Q: How does a binder grip a helical surface where leucine, isoleucine and alanine lie among charged side chains? That is the problem posed by this site on a bacterial DUF1330 domain-containing protein.

Target: MPSYIVVDLTPINKEKLAEYSALAAETLAPFNGHFIAKGESQALHGDKPHPLKAILEFPDKESAINWYHSDAYQAIIPIREQAIQCQFHLL

Starting nanobody: EVQLVESGGGLVQPGRSLTLSCAASGFTFSIALMGWYRQAPGKQRELVAAIVATITVYADSVKGRFTISRDNAKNSIYLQMNSLRPEDTALYYCAALTRENPKEDYWGQGTQVTVSS

Structure prediction before any mutation:
Amino acid sequence: MPSYIVVDLTPINKEKLAEYSALAAETLAPFNGHFIAKGESQALHGDKPHPLKAILEFPDKESAINWYHSDAYQAIIPIREQAIQCQFHLL
Amino acid sequence: EVQLVESGGGLVQPGRSLTLSCAASGFTFSIALMGWYRQAPGKQRELVAAIVATITVYADSVKGRFTISRDNAKNSIYLQMNSLRPEDTALYYCAALTRENPKEDYWGQGTQVTVSS
């Protein structure tokens, strides 16, 4: 069963976001992860705490969790923190 | 204390090669995000290449020409720059984002690369 990571984000620094995004994309392949959606979200109901949303797909939950905790991804969290305010949720 | 010391810049003709080096100290090198950035006069500083663990990324303008590498035993990163163009003329900076101080960008003083006839 595929698993998903849903990211809600607000950019803080556009240059750092571009750098983070390039690095993050390269961390996905060992775990067979990929983006299936990203962009500005539109509220159909309820609050919209962040203007942007991204959705990553993985083969299973274990792959998604292992990606998030991988050495490569953990090492780019400092640039993520400079680039965006965000929430990550696993489905 | 974090230190980043670049070397290897210079004046070269178009089409030639140059290797930049950056020696690092004062942080856990093997887990840090290391990178090369460049700033041409009147332009914003831009990422050229970055390396973390086994992952490398490159700016589109340098893909296929530049190679970043890391030697954990020497606490150093390198940038092999091949097929240099006048557009690559810039001050090149070594940069680090460390696990120990994740809110701080650390920068070297820069090394000048000038590509002209």

A: It has to cover the nonpolar patch while accommodating the charges around it. All structures and binding effects here are computed, not measured. Numbering runs sequentially along each chain, not by an antibody scheme.

Initially, binder Leu33 in CDR1 meets target Leu23 and Ile76. From CDR2, Val52 meets target Ala75, Ala53 meets Ala72, Ile55 meets Glu26 and Thr27, and Val57 meets Leu23 and Glu26. From CDR3, Leu97 and Pro102 cover target Ile79 and Pro78, and Asp105 forms a salt bridge with Lys16. Framework Tyr37 hydrogen-bonds to target Glu19. Each step mutates the incumbent, the best binder so far.

Q: Up, down or flat: how does isoleucine 55 to tyrosine, with arginine 99 to tyrosine, affect binding?

A: Far down, in the prediction. Ile55 rests against target Glu26 and Thr27, while Arg99 in CDR3 only grazes Gln74. The variant cannot be placed reliably, so its contacts are unknown and neither mutation can be singled out.

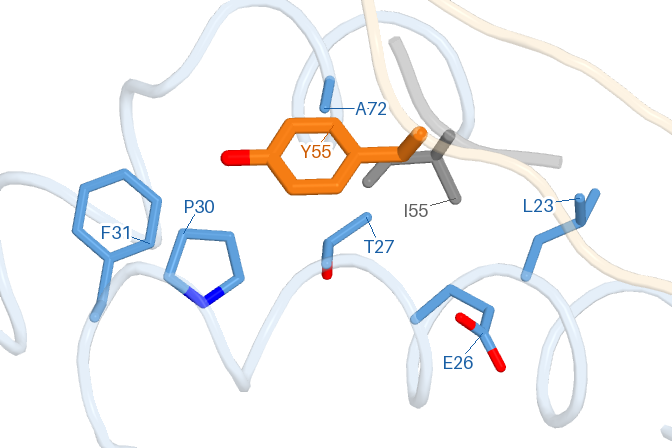
Isoleucine 55 to tyrosine near target Glu26 and Thr27, with the old side chain gray, the new one orange and target residues blue. Here and below, any dashes link polar atoms that lie close in one sampled model; a bond that most other predictions lack is treated as absent in the text.

Q: What is the impact of isoleucine 55 to arginine on binding strength?

A: Predicted strength decreases sharply. Arginine might seem a partner for target Glu26, but no dependable arrangement emerges. Compact nonpolar contact with Glu26 and Thr27 probably matters more here than an opposite charge.

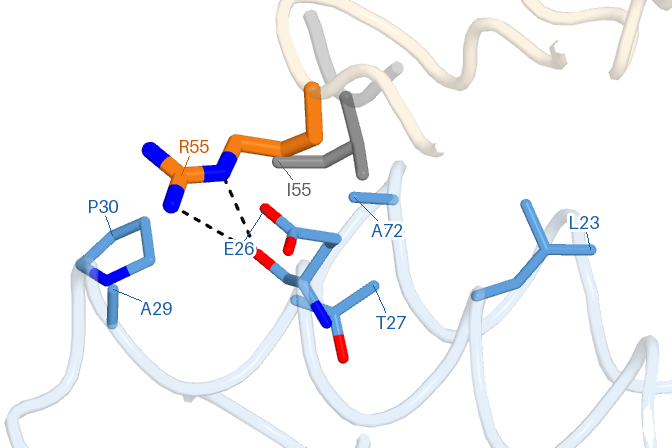
Isoleucine 55 to arginine, near target Leu23, Glu26 and Thr27.

Q: Does isoleucine 31 to threonine, with valine 52 to isoleucine, favour binding or disfavour it?

A: The pair disfavours it, as modelled. Ile31 in CDR1 has no lasting target contact, whereas Val52 touches target Ala75. Extra bulk at 52 could crowd that helix, but the new geometry is uncertain and either mutation could be responsible.

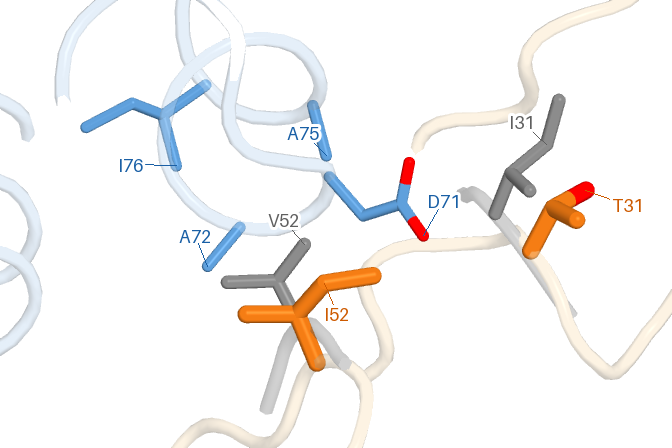
Valine 52 to isoleucine and isoleucine 31 to threonine, with target Ala72, Ala75 and Ile76.

Q: Can leucine 97 to phenylalanine out-bind the incumbent?

A: No, it is predicted to tie. Both side chains lie against target Ile79, so this CDR3 position seems to accept a larger hydrophobic group without profiting from it. Leucine stays.

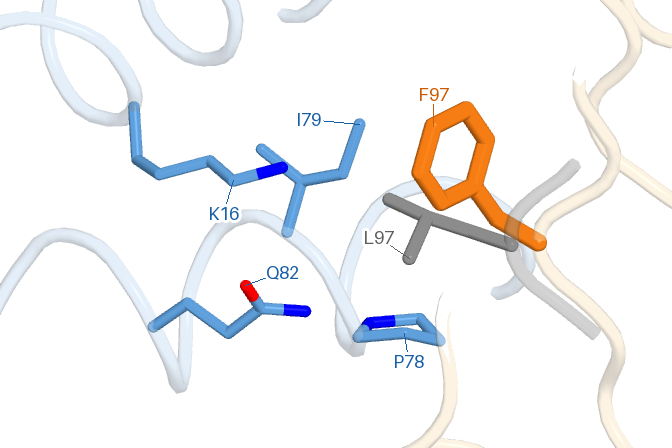
Leucine 97 to phenylalanine, near target Pro78, Ile79 and Gln82.

Q: Up, down or flat for valine 52 to leucine with aspartate 105 to tyrosine?

A: Down, by the computation. This alters the side chain facing target Ala75 and removes the charge paired with target Lys16. With no trustworthy placement of the variant, this step cannot separate the two effects.

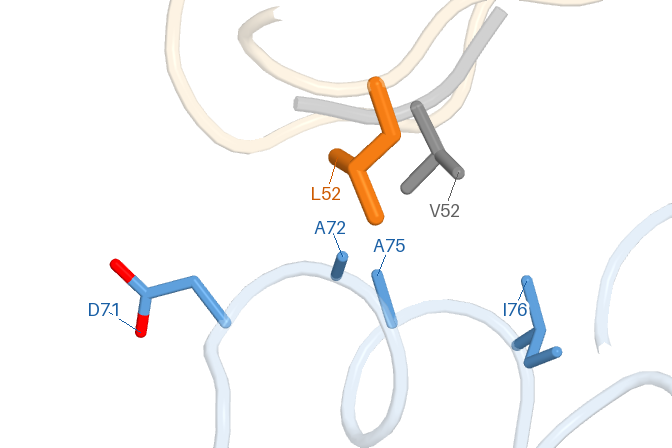
Valine 52 to leucine, near target Ala72, Ala75 and Ile76.

Q: What does aspartate 105 to tyrosine do on its own?

A: Predicted binding strength decreases. Where the tyrosine sits is unresolved, but a neutral ring cannot reproduce the salt bridge to target Lys16. That loss is the likely cost, and it may explain the previous step too.

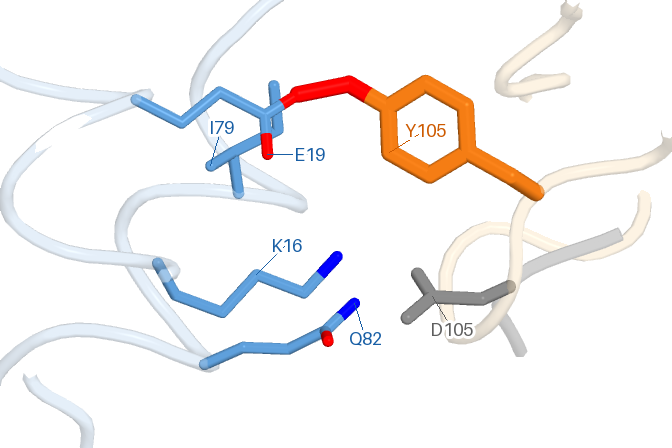
Aspartate 105 to tyrosine, near target Lys16 and Gln82.

Q: Does leucine 33 to tyrosine, with valine 57 to leucine, favour binding?

A: It is predicted to disfavour it. Both original residues touch target Leu23, with Leu33 also reaching Ile76 and Val57 reaching Glu26. Enlarging both may overfill this region, though no reliable structure confirms that.

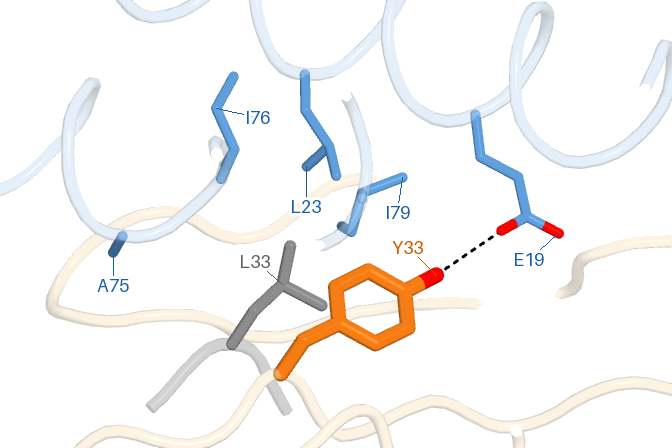
Leucine 33 to tyrosine, near target Leu23, Ile76 and Ile79.

Q: Can leucine 33 to lysine, with leucine 97 to phenylalanine, out-bind the incumbent?

A: No, it falls far short in the prediction, and finds no settled position. Since Phe97 alone ties, suspicion falls on Lys33. It would bring a charge against target Leu23 and Ile76, which offer nothing to replace the water it must shed.

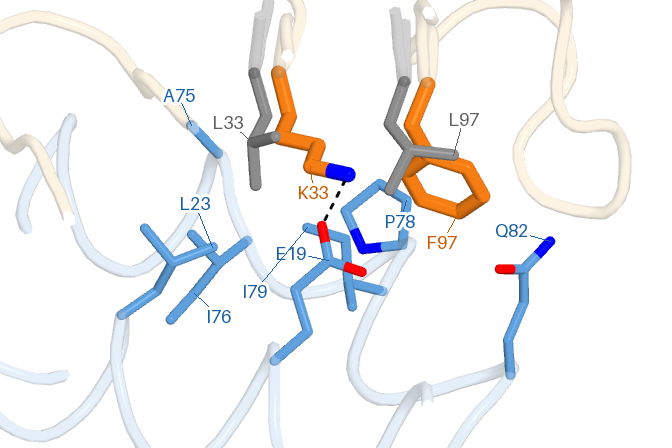
Leucine 33 to lysine and leucine 97 to phenylalanine, with target Leu23, Ile76 and Ile79.

Q: Is binding up, down or flat with valine 52 to glutamine and threonine 56 to asparagine?

A: Steeply down, as computed. Val52 contacts target Ala75, while Thr56, also in CDR2, just brushes Glu26. A longer, polar glutamine may suit alanine's methyl group poorly, but the new contacts are unclear and Asn56 could contribute.

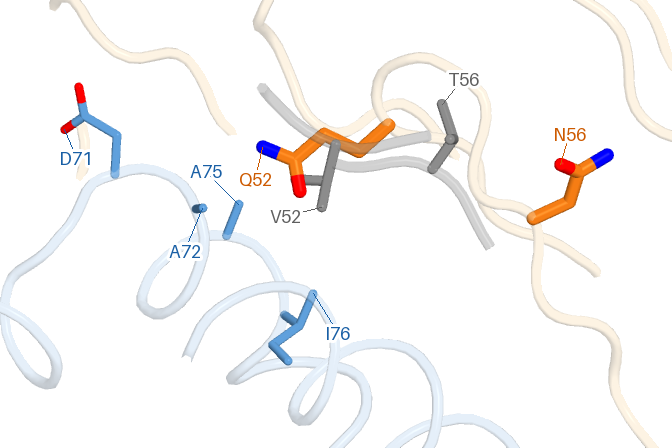
Valine 52 to glutamine and threonine 56 to asparagine, with target Ala72, Ala75 and Ile76.

Q: What is the impact of proline 102 to aspartate with aspartate 105 to tyrosine?

A: Modelled binding strength decreases. The incumbent uses these residues to meet target Pro78 and Lys16, and the variant has no clear binding geometry. Tyr105 already loses alone, so this shows only that an aspartate at 102 does not rescue it.

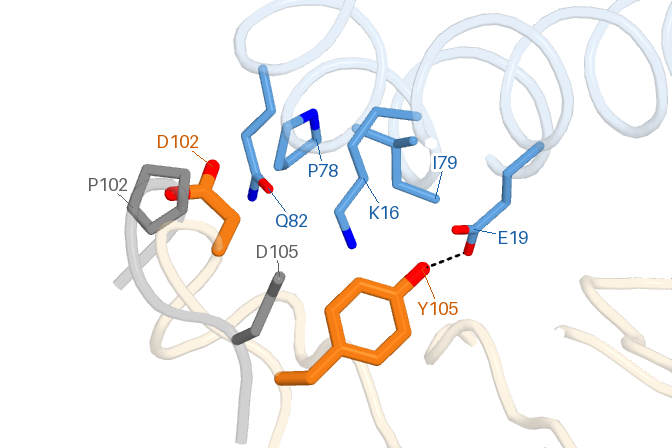
Aspartate 105 to tyrosine and proline 102 to aspartate, with target Lys16 and Pro78.

Q: Does proline 102 to leucine, with aspartate 105 to threonine, favour binding or disfavour it?

A: Disfavours it, the prediction says. Leucine could in principle keep a nonpolar contact with target Pro78, but threonine has no charge for Lys16. The lost salt bridge is a plausible cause, although neither new side chain can be located with confidence.

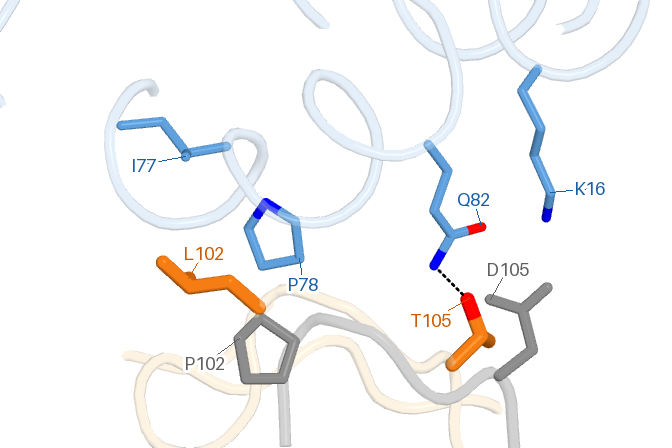
Proline 102 to leucine and aspartate 105 to threonine, with target Lys16 and Pro78.

Q: Can proline 102 to aspartate, with aspartate 105 to leucine, out-bind the incumbent?

A: No, it is expected to fall short, and its placement is uncertain. Aromatic, polar and aliphatic replacements at 105 all appear in losing variants, which suggests that target Lys16 needs its acidic partner. The starting design remains the incumbent.

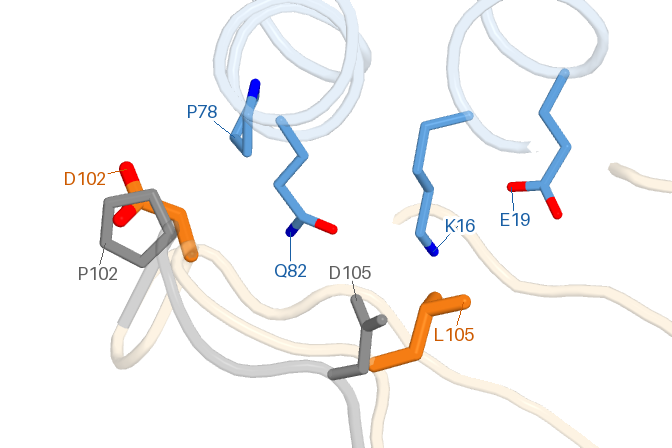
Proline 102 to aspartate and aspartate 105 to leucine, with target Lys16, Pro78 and Gln82.

Q: Up, down or flat for arginine 99 to lysine with glutamate 100 to aspartate?

A: Up, in the prediction. Where Arg99 skims target Gln74, Lys99 lies against Pro78, perhaps using its flexible hydrocarbon stem. Position 100 makes no steady contact before or after, and binder Val52 gains contact with target Ile76. Both CDR3 mutations preserve charge, so shape probably matters, though neither earns sole credit. Both carry forward.

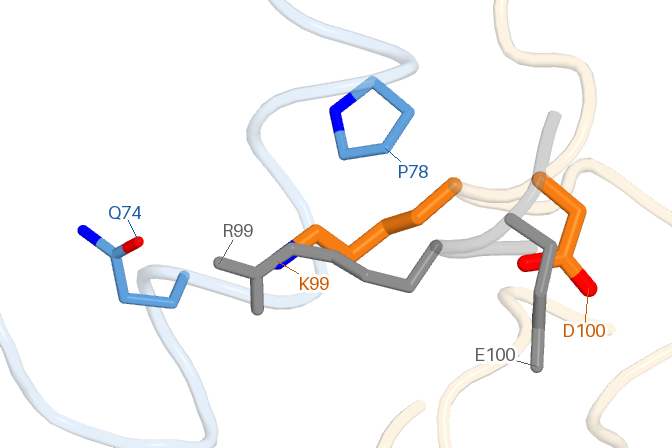
Arginine 99 to lysine and glutamate 100 to aspartate, with target Gln74 and Pro78.

Q: How does alanine 53 to tyrosine affect binding strength?

A: Computed strength increases. Ala53 reaches only target Ala72, whereas tyrosine spreads across Asp71, Ala72 and Ala75. The small target alanines plausibly leave room for a ring against the helix. Binder Val52 loses contact with Ala75 and Ile76, but the exchange appears worthwhile, and Tyr53 joins the incumbent.

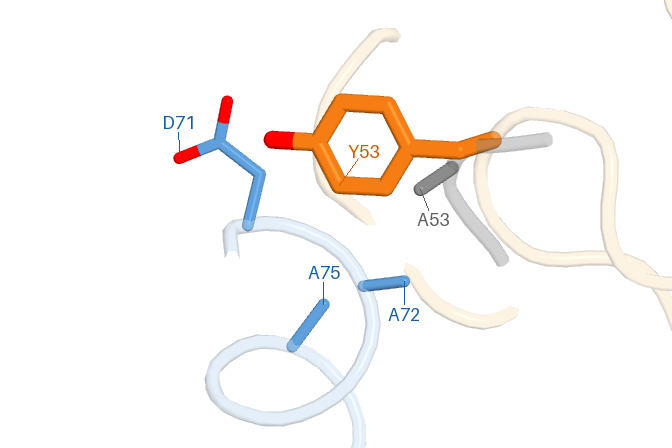
Alanine 53 to tyrosine, near target Asp71, Ala72 and Ala75.

Q: Does tyrosine 53 to tryptophan, with threonine 56 to arginine, favour binding?

A: It disfavours predicted binding. Trp53 keeps target Asp71 and Ala72 but loses Ala75, and Arg56 hardly engages Glu26, much like threonine. Binder Val52 picks up Ala75 and Ile55 picks up Thr27, without making up the difference. The larger ring may fit less well, but the arginine could also be at fault. Neither is kept.

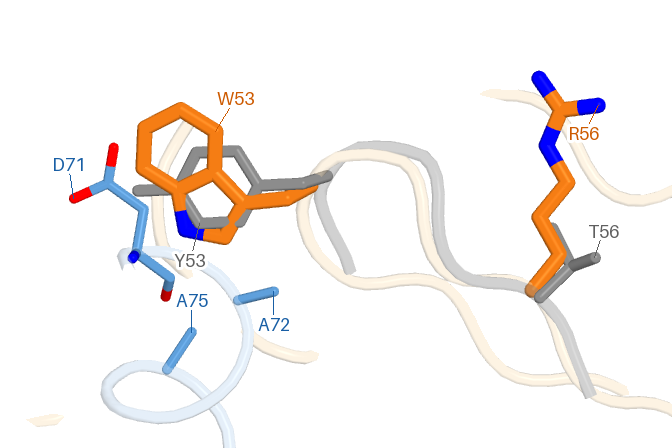
Tyrosine 53 to tryptophan and threonine 56 to arginine, with target Asp71, Ala72 and Ala75.

Q: Can lysine 103 to asparagine out-bind the incumbent?

A: No, it ties in the prediction. Either residue at this CDR3 position makes only glancing contact with target Gln82, so the incumbent stands.

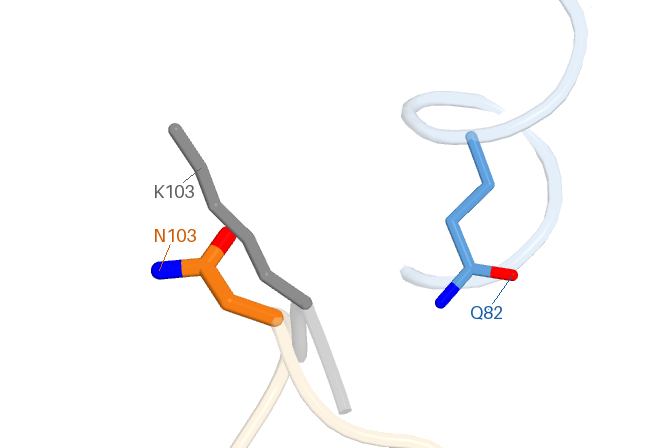
Lysine 103 to asparagine, near target Gln82.

Q: Up, down or flat for proline 102 to aspartate with lysine 103 to asparagine?

A: Up, as modelled, and both are kept. In the incumbent, Pro102 touches target Pro78 and makes a backbone hydrogen bond to Gln82. In the variant, Asn103 takes over both roles and Asp102 has no persistent contact. Binder Ile55 also gains contact with target Thr27.

Since Asn103 alone ties, replacing proline may let the loop rearrange. Asp102 is never tested alone, and the earlier losing variants that contain it also lack Asp105.

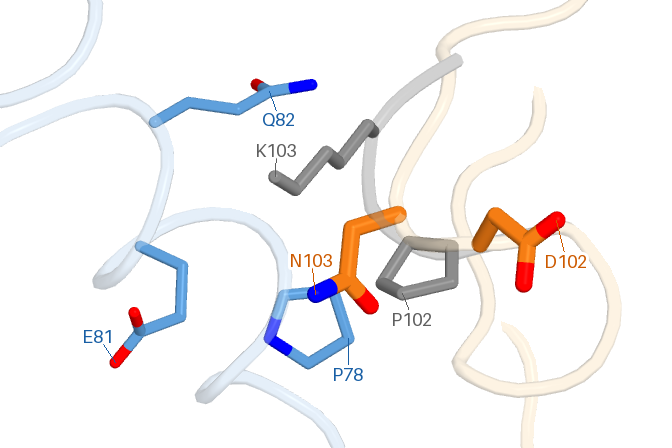
Lysine 103 to asparagine and proline 102 to aspartate, with target Pro78, Glu81 and Gln82.

Q: Which design is best overall?

A: This last one, which is predicted to bind far better than the start and has a confidently modelled interface. It carries alanine 53 to tyrosine, arginine 99 to lysine, glutamate 100 to aspartate, proline 102 to aspartate and lysine 103 to asparagine.

Final nanobody: EVQLVESGGGLVQPGRSLTLSCAASGFTFSIALMGWYRQAPGKQRELVAAIVYTITVYADSVKGRFTISRDNAKNSIYLQMNSLRPEDTALYYCAALTKDNDNEDYWGQGTQVTVSS

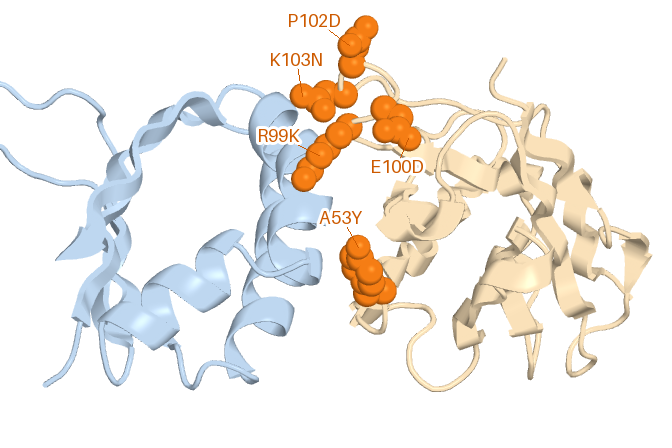
The final complex, with the target pale blue, the binder pale orange and side chains that differ from the start as orange spheres.

Q: What does this target want from a binder?

A: The predictions favour a nonpolar centre of moderately sized side chains: binder Leu33 against target Leu23 and Ile79, Val57 against Ala22 and Leu23, and Ile55 against Glu26 and Thr27. Binder position 97 accepts leucine or phenylalanine over target Ile79, and tyrosine at 53 extends coverage across target Asp71, Ala72 and Ala75.

Around that centre they favour specific polar partners. Binder Tyr37 hydrogen-bonds to target Glu19, which framework Leu47 also touches, though neither binder position is varied. Binder Asp105 pairs with target Lys16 and hydrogen-bonds to Gln82. In CDR3, Lys99 and Asn103, accompanied by Asp100 and Asp102, lie against target Pro78, with a backbone hydrogen bond linking position 103 to Gln82.

The predictions argue against a positive charge at binder 33 or 55 and against removing the acid at 105. More tentatively, because the evidence comes from paired mutations, they discourage tyrosine at 33 or 55, anything larger than valine at 52, and tryptophan at 53.